Side-chain changes in a minibinder against a bacterial hydrogenase maturation protease

A methionine set among leucines marks the site on the target, a bacterial hydrogenase maturation protease. The binder is a helical miniprotein of 74 residues.

Target sequence: MDQPRKVVILGIGNLLLKDEGIGVHLIQTLEKETLPPGLELVDGGTSTLNILPLIKGADKIIVVDAMQAGGEPGSIYRCRPSDLIPSKDTPMSLHHIDFIQALKMAKLLGDDLEPRTIIFGVEPQEIGWEIGLSPPVQGKMPFLQKLVIEEALKDDQ

Starting binder sequence: SRIEELVKKFEKLLDELGASEEMKEVLLDIVRNILERKDIQSAYDFEKLLEYVFGEEIEKFKEFLKEVKEFLEQ

A model of the two together, with the target as the first chain:
Amino acid sequence: MDQPRKVVILGIGNLLLKDEGIGVHLIQTLEKETLPPGLELVDGGTSTLNILPLIKGADKIIVVDAMQAGGEPGSIYRCRPSDLIPSKDTPMSLHHIDFIQALKMAKLLGDDLEPRTIIFGVEPQEIGWEIGLSPPVQGKMPFLQKLVIEEALKDDQ
Amino acid sequence: SRIEELVKKFEKLLDELGASEEMKEVLLDIVRNILERKDIQSAYDFEKLLEYVFGEEIEKFKEFLKEVKEFLEQ
């Protein structure tokens, strides 16, 4: 007996800090689109500790966030939660810390979501008190949207 | 320190509720991070996490959560 597939697209970030808001900007953009059934949009804002009810039972989770990884502004990275493990040379952002802890709690509650999570990170040009995206990040929005939707529609069975 | 005092109070509450050692480890780490960041919004988010995890038992955390919020407002 097949159950409906649940795919969550989760945007993280702060709209008030320019490129830090890319994940939330993506969610707002997608909310204006007609999407295939089974895709659920979640605005996680700056804290993901309280999103567990919204991601419970998800077959797939796609996270979109700003990620400083040393590339050109607007570079898009595709990685897994395990790629975010901090080291002394690569400290993890507070957004990612909270999300990883939410995944740990979900696993303890019987829902092992980590293996079903993909993260799209976008390299920022500017983080600072301003609403809106820098030109190189804004210019990548259509491509990011395409990558996210394509990933969400993949059959990973 | 006040942070260590609050963490110990939280651990006592978790022990009284019979939380597993694995659950305690995660929740103690979360509350320590919140206290060290001094971010009041994280305390409200944490309250909602506790409601999700413990359901009706959330009442046992009310006084503790009040102390956390008071600490963060200083």

Every structure, gain, loss and neutral result described here is computed, not measured.

In the starting model, binder Val26, Leu27 and Val53 meet that methionine, target Met105. The binder's second helix also reaches target Asp98, Gln101 and Leu108. Its third helix lies against target Leu52, Pro53 and Leu109 and a target loop bearing Ser47 and Asn50. Each variant is compared with its parent, the best design up to that point.

1. Val26Leu, in the binder's second helix, is predicted to improve binding. Valine rests against target Lys104, Met105 and Leu108, and leucine keeps these neighbours while extending to Gln101. Binder Met23 also gains contact with target Leu108. The longer nonpolar side chain probably covers this face of the target helix more fully. The variant becomes the parent.

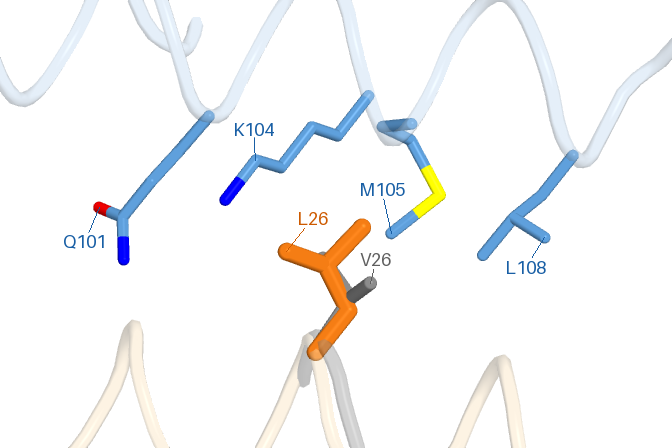
Val26Leu is shown with the old side chain in gray, the new one in orange, and target Gln101, Lys104, Met105 and Leu108 in blue. Dashes in these pictures mark polar contacts in a single prediction; the text goes by what most predictions agree on, which may be fewer bonds.

2. With Asp45Glu and Tyr52Ile, both in the third helix, the modelled interaction gets much weaker. In the parent, Asp45 hydrogen-bonds to target Ser47 and Asn50, while Tyr52 lies against target Leu52, Pro53 and Leu109. The variant cannot be placed reliably on the target, so its contacts are unknown. A longer acid may fit the loop poorly, or isoleucine may fail to replace the broad ring, but the two effects cannot be separated. Neither change is kept.

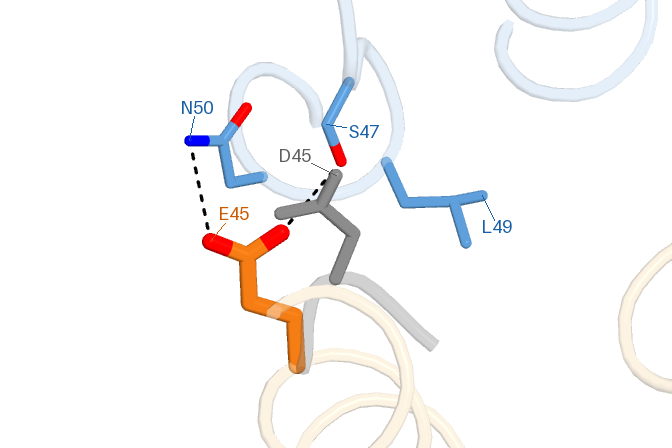
Asp45Glu is shown beside target Ser47, Leu49 and Asn50.

3. The variant carrying Asp29Glu and Asp45Ser outperforms the parent in silico. At position 29, in the second helix, either acid only grazes target Gln101. Ser45 keeps the hydrogen bond to target Ser47 and touches Asn50 without hydrogen-bonding to it, and binder Leu49 gains contact with target Leu52. A small, uncharged hydroxyl may let the third helix settle against the loop, although neither change is tested alone. Both are carried forward.

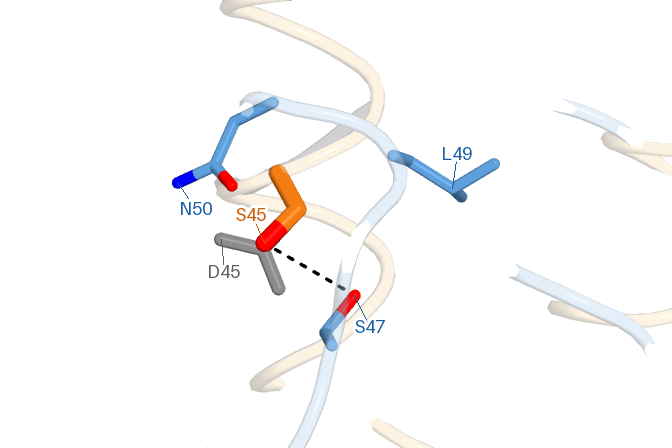
Asp45Ser is shown with target Ser47, Leu49 and Asn50.

4. Tyr52Leu is predicted to impair binding severely. The tyrosine spans target Leu52, Pro53 and Leu109, whereas leucine reaches only Leu109. Contacts shift along the third helix: binder Lys48 loses target Asn50, binder Leu49 leaves target Leu52 and picks up Met105, and binder Ser45 trades packing against Asn50 for a hydrogen bond. Hydrophobic character alone appears insufficient here, probably because bridging these target residues takes the reach of the ring. Tyr52 stays.

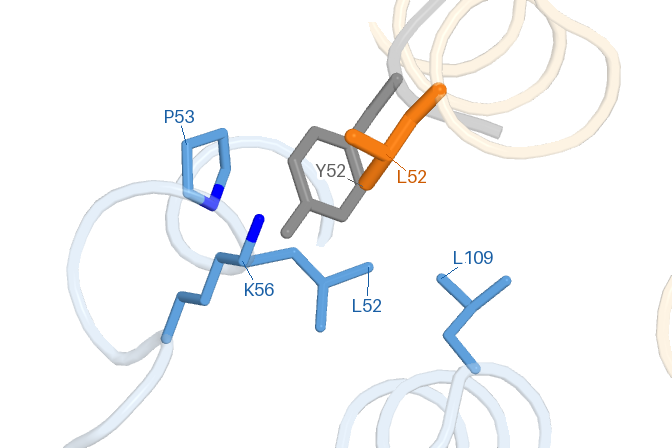
Binder Tyr52Leu is shown among target Leu52, Pro53, Lys56 and Leu109.

5. Asn33Met, in the second helix, ranks worse than the parent. Asparagine makes only marginal contact with target Ile97 and Gln101. Methionine settles against Gln101, but binder Leu26 loses its own contact with that residue. The larger side chain may compete with a neighbour for the same surface, though this exchange does not clearly explain the loss. The change is dropped.

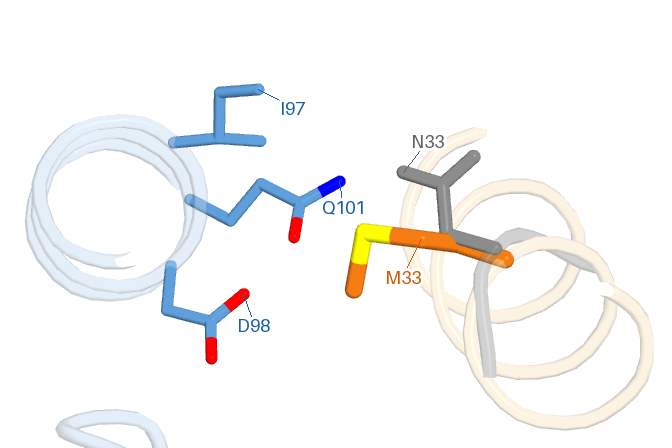
Asn33Met is shown near target Ile97, Asp98 and Gln101.

6. Leu13Thr with Leu14Ala gives a variant predicted to bind far more weakly. Neither leucine, both in the first helix, has a persistent contact with the target, yet the variant has no dependable modelled position. Leucines often hold helical bundles together, so smaller or more polar replacements may undermine the fold that presents the binding helices. The parent is retained.

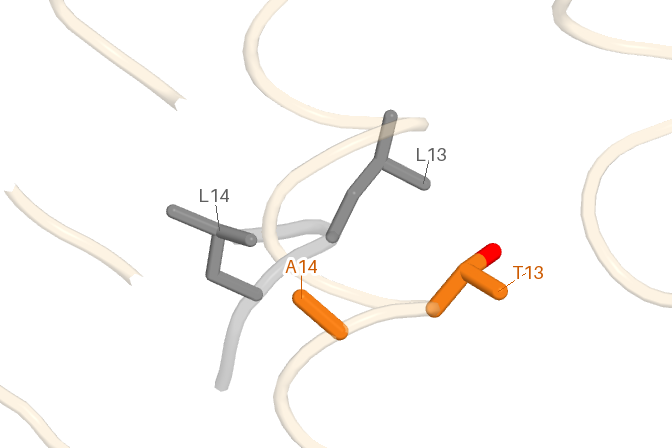
Leu13Thr and Leu14Ala are shown, with no target residue near enough to draw.

7. Glu22Tyr, in the second helix, underperforms in silico by a wide margin. Glutamate and tyrosine both touch target Leu108, so the contacts do not account for the result. The lost negative charge or the added bulk could be responsible. Glu22 remains.

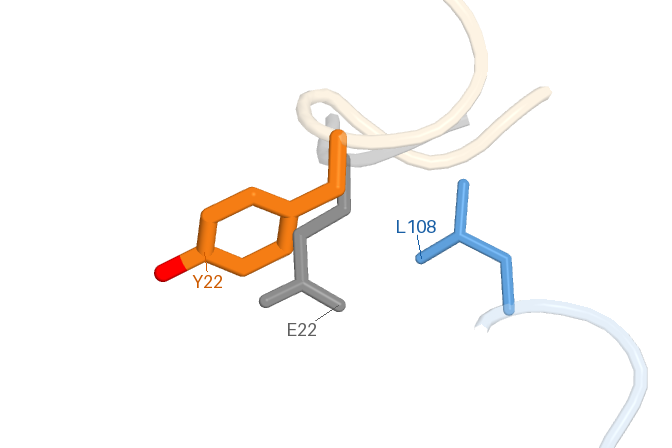
Glu22Tyr is shown next to target Leu108.

8. Met23Ile and Gln41Glu together leave predicted binding essentially unchanged. Isoleucine, in the second helix, meets target Met105 and Leu108 just as methionine does, consistent with a patch that accepts either nonpolar shape. Position 41, in the third helix, has no lasting target contact in either form. A hydrogen bond appears between binder Ser42 and target Ser47 without an evident net benefit. The pair is not adopted.

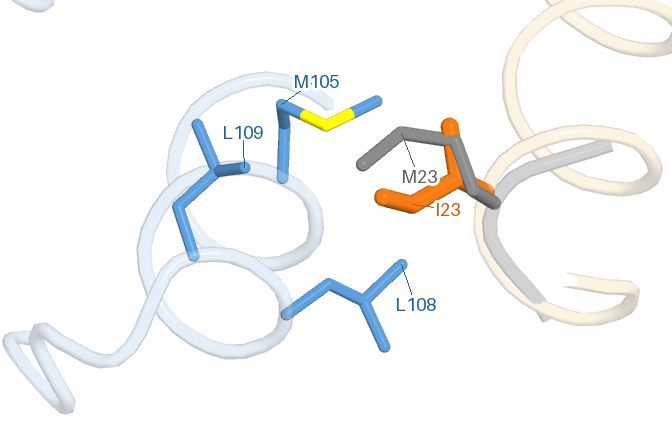
Met23Ile is shown with target Met105, Leu108 and Leu109.

9. When Met23Ile, Asp39Ser and Leu49Met are combined, the modelled interaction gets stronger. Binder Leu49, in the third helix, touches target Leu49 and Leu52, and methionine keeps both while reaching on to Ala102 and Met105. Ile23 retains target Leu108 but not Met105, and position 39, in a binder loop, has no regular target partner before or after. Elsewhere, binder Ser42 gains a hydrogen bond to target Asp98, binder Ser45 and Phe46 meet target Leu49, and binder Leu26 loses target Gln101. A long, flexible methionine filling the hydrophobic centre is a plausible explanation, but its share is not isolated. All three changes pass into the new parent.

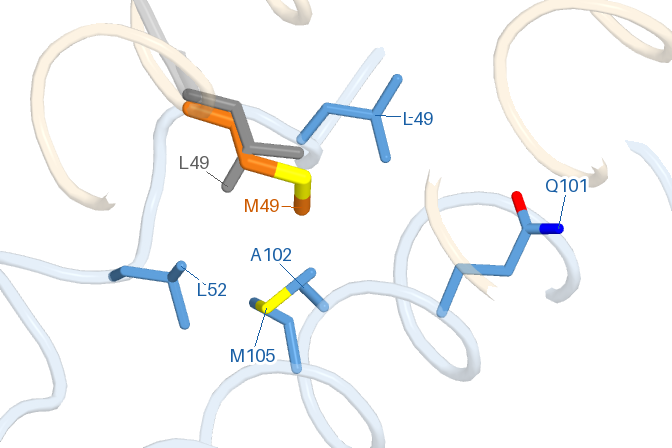
Binder Leu49Met is shown among target Leu49, Leu52, Gln101, Ala102 and Met105.

10. Ile30Val, in the second helix, ranks about level with the parent. Both branched side chains lie against target Leu49 and Gln101, which suggests that the extra carbon of isoleucine adds little. The parent keeps Ile30.

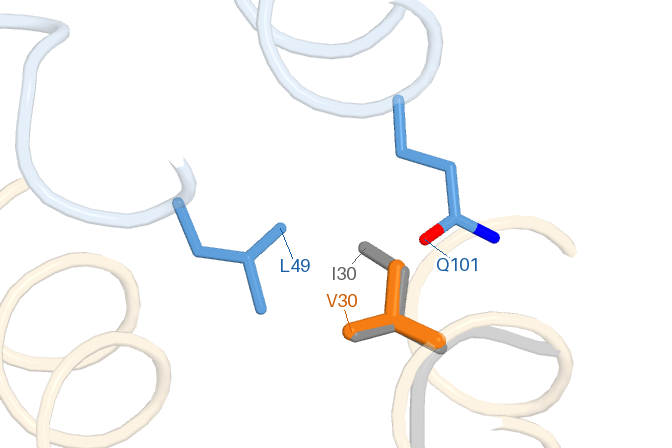
Ile30Val is shown beside target Leu49 and Gln101.

11. Glu22Tyr paired with Glu29Asn is predicted to impair binding greatly. In the parent, Glu22 touches target Leu108 and Glu29 only brushes Gln101. The variant's placement is too uncertain to assign new contacts. The result agrees with variant 7, so the tyrosine may be enough to cause it, and the effect of Asn29 stays unresolved. Both changes are discarded.

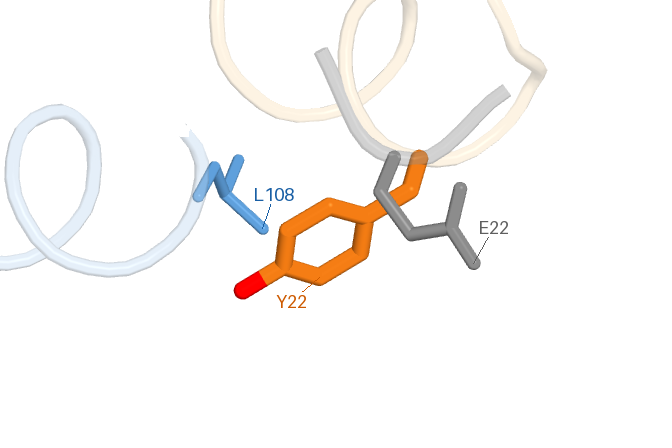
Glu22Tyr is shown near target Leu108, with the variant overlaid on the parent's pose.

12. Arg37Gly with Tyr52Leu ranks far worse. The changes remove the second-helix arginine that forms a salt bridge with target Asp98 and the ring that covers target Leu52, Pro53 and Leu109. No trustworthy arrangement of the complex emerges. Tyr52Leu alone is strongly unfavourable in variant 4 and could explain this result. Glycine may also loosen the helix, but the pair says little about the salt bridge itself. The parent stands.

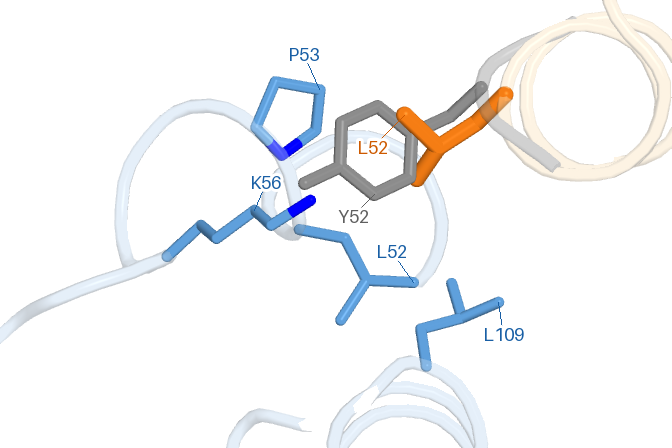
Binder Tyr52Leu is shown with target Leu52, Pro53, Lys56 and Leu109.

13. Lys9Leu makes no appreciable difference in silico. Neither side chain engages the target consistently from this first-helix position, which apparently tolerates both a charged and a nonpolar residue. The change is not carried forward.

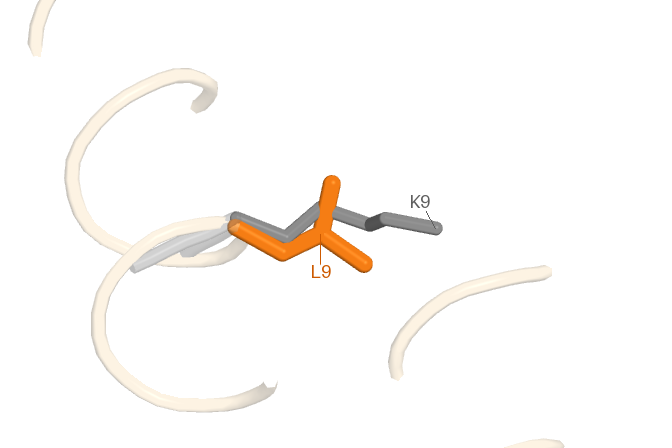
Lys9Leu is shown, with no target residue within drawing range.

14. The variant with Ile23Ser, Glu29Asp and Asn33Val is predicted to bind much more weakly. In the parent, Ile23 rests on target Leu108, Glu29 skims Gln101, and Asn33 skims Ile97 and Gln101. The new contacts cannot be read because the variant's position is poorly defined. Serine removes nonpolar surface, and serine, aspartate and valine are all modest helix formers, so the second helix may suffer in several ways. No single change can be blamed, and none is kept.

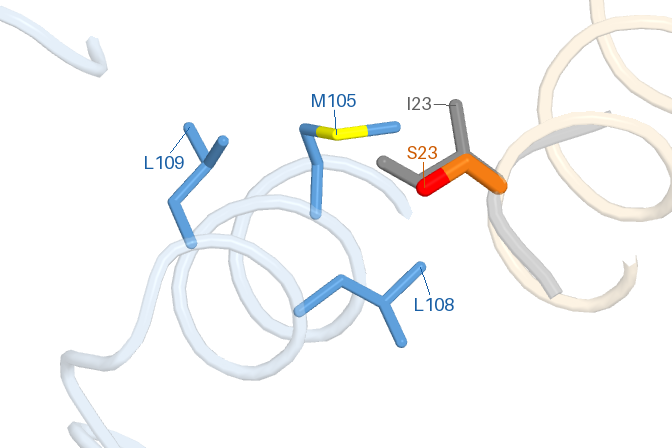
Ile23Ser is shown alongside target Met105, Leu108 and Leu109.

15. With Leu27His and Phe46Glu, the modelled interaction gets far weaker. Leu27, in the second helix, touches target Met105, and Phe46, in the third, touches target Leu49. The variant yields no reliable binding geometry. Polar or charged groups are costly to bury against such hydrophobic partners, which is a likely cause, although either change could dominate. The parent is unchanged.

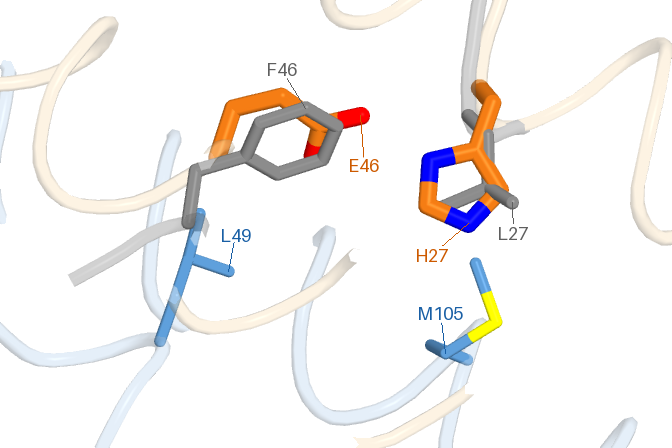
Leu27His and Phe46Glu are shown with target Leu49 and Met105.

16. Arg37Asn performs about as well as the parent in silico. The salt bridge to target Asp98 disappears, and asparagine lies against target Leu94 instead. Either the charge pair contributes little or the new contact offsets its loss. Arg37 is retained.

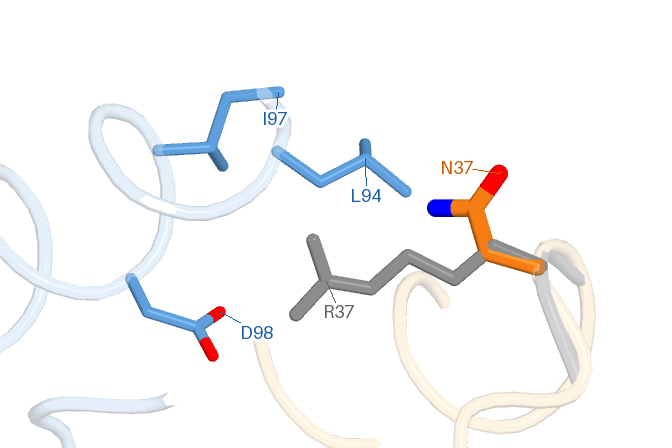
Arg37Asn is shown near target Leu94, Ile97 and Asp98.

The best design overall is variant 9, which ranks far better than the start and has a confidently predicted interface. It carries Met23Ile, Val26Leu, Asp29Glu, Asp39Ser, Asp45Ser and Leu49Met.

Final binder sequence: SRIEELVKKFEKLLDELGASEEIKELLLEIVRNILERKSIQSAYSFEKMLEYVFGEEIEKFKEFLKEVKEFLEQ

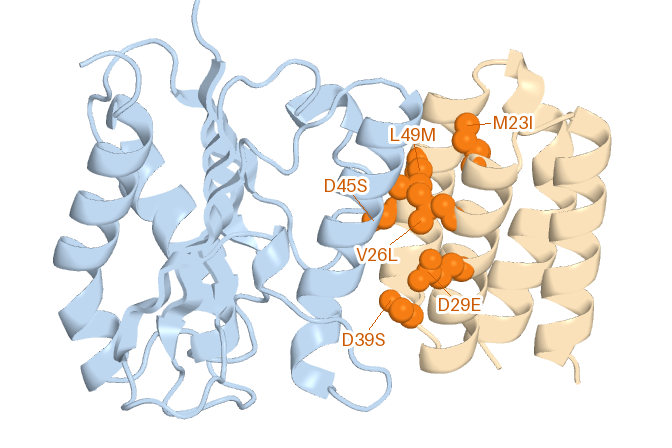
The whole final complex is shown with the target in pale blue, the binder in pale orange, and side chains that differ from the start as orange spheres.

For this target, the predictions favour a binder that covers the hydrophobic surface around target Met105 and Leu49 with nonpolar side chains from two helices. On the binder's second helix, leucine is preferred to valine at position 26, next to Leu27, while position 23 appears to accept methionine or isoleucine and position 30 isoleucine or valine. On the third helix, tyrosine is strongly preferred to leucine at position 52, where it spans target Leu52, Pro53 and Leu109. Binder Phe46, Met49 and Val53 complete the nonpolar face, and a small polar Ser45 hydrogen-bonds to target Ser47. Support for Met49 and Ser45 comes only from combined changes, and the salt bridge from binder Arg37 appears replaceable.

The predictions disfavour tyrosine at binder position 22 and methionine at 33, even though both touch the target. Combined changes also argue, less directly, against polar residues at binder positions 23, 27 and 46, and against shrinking Leu13 and Leu14, which probably support the interface from within the binder.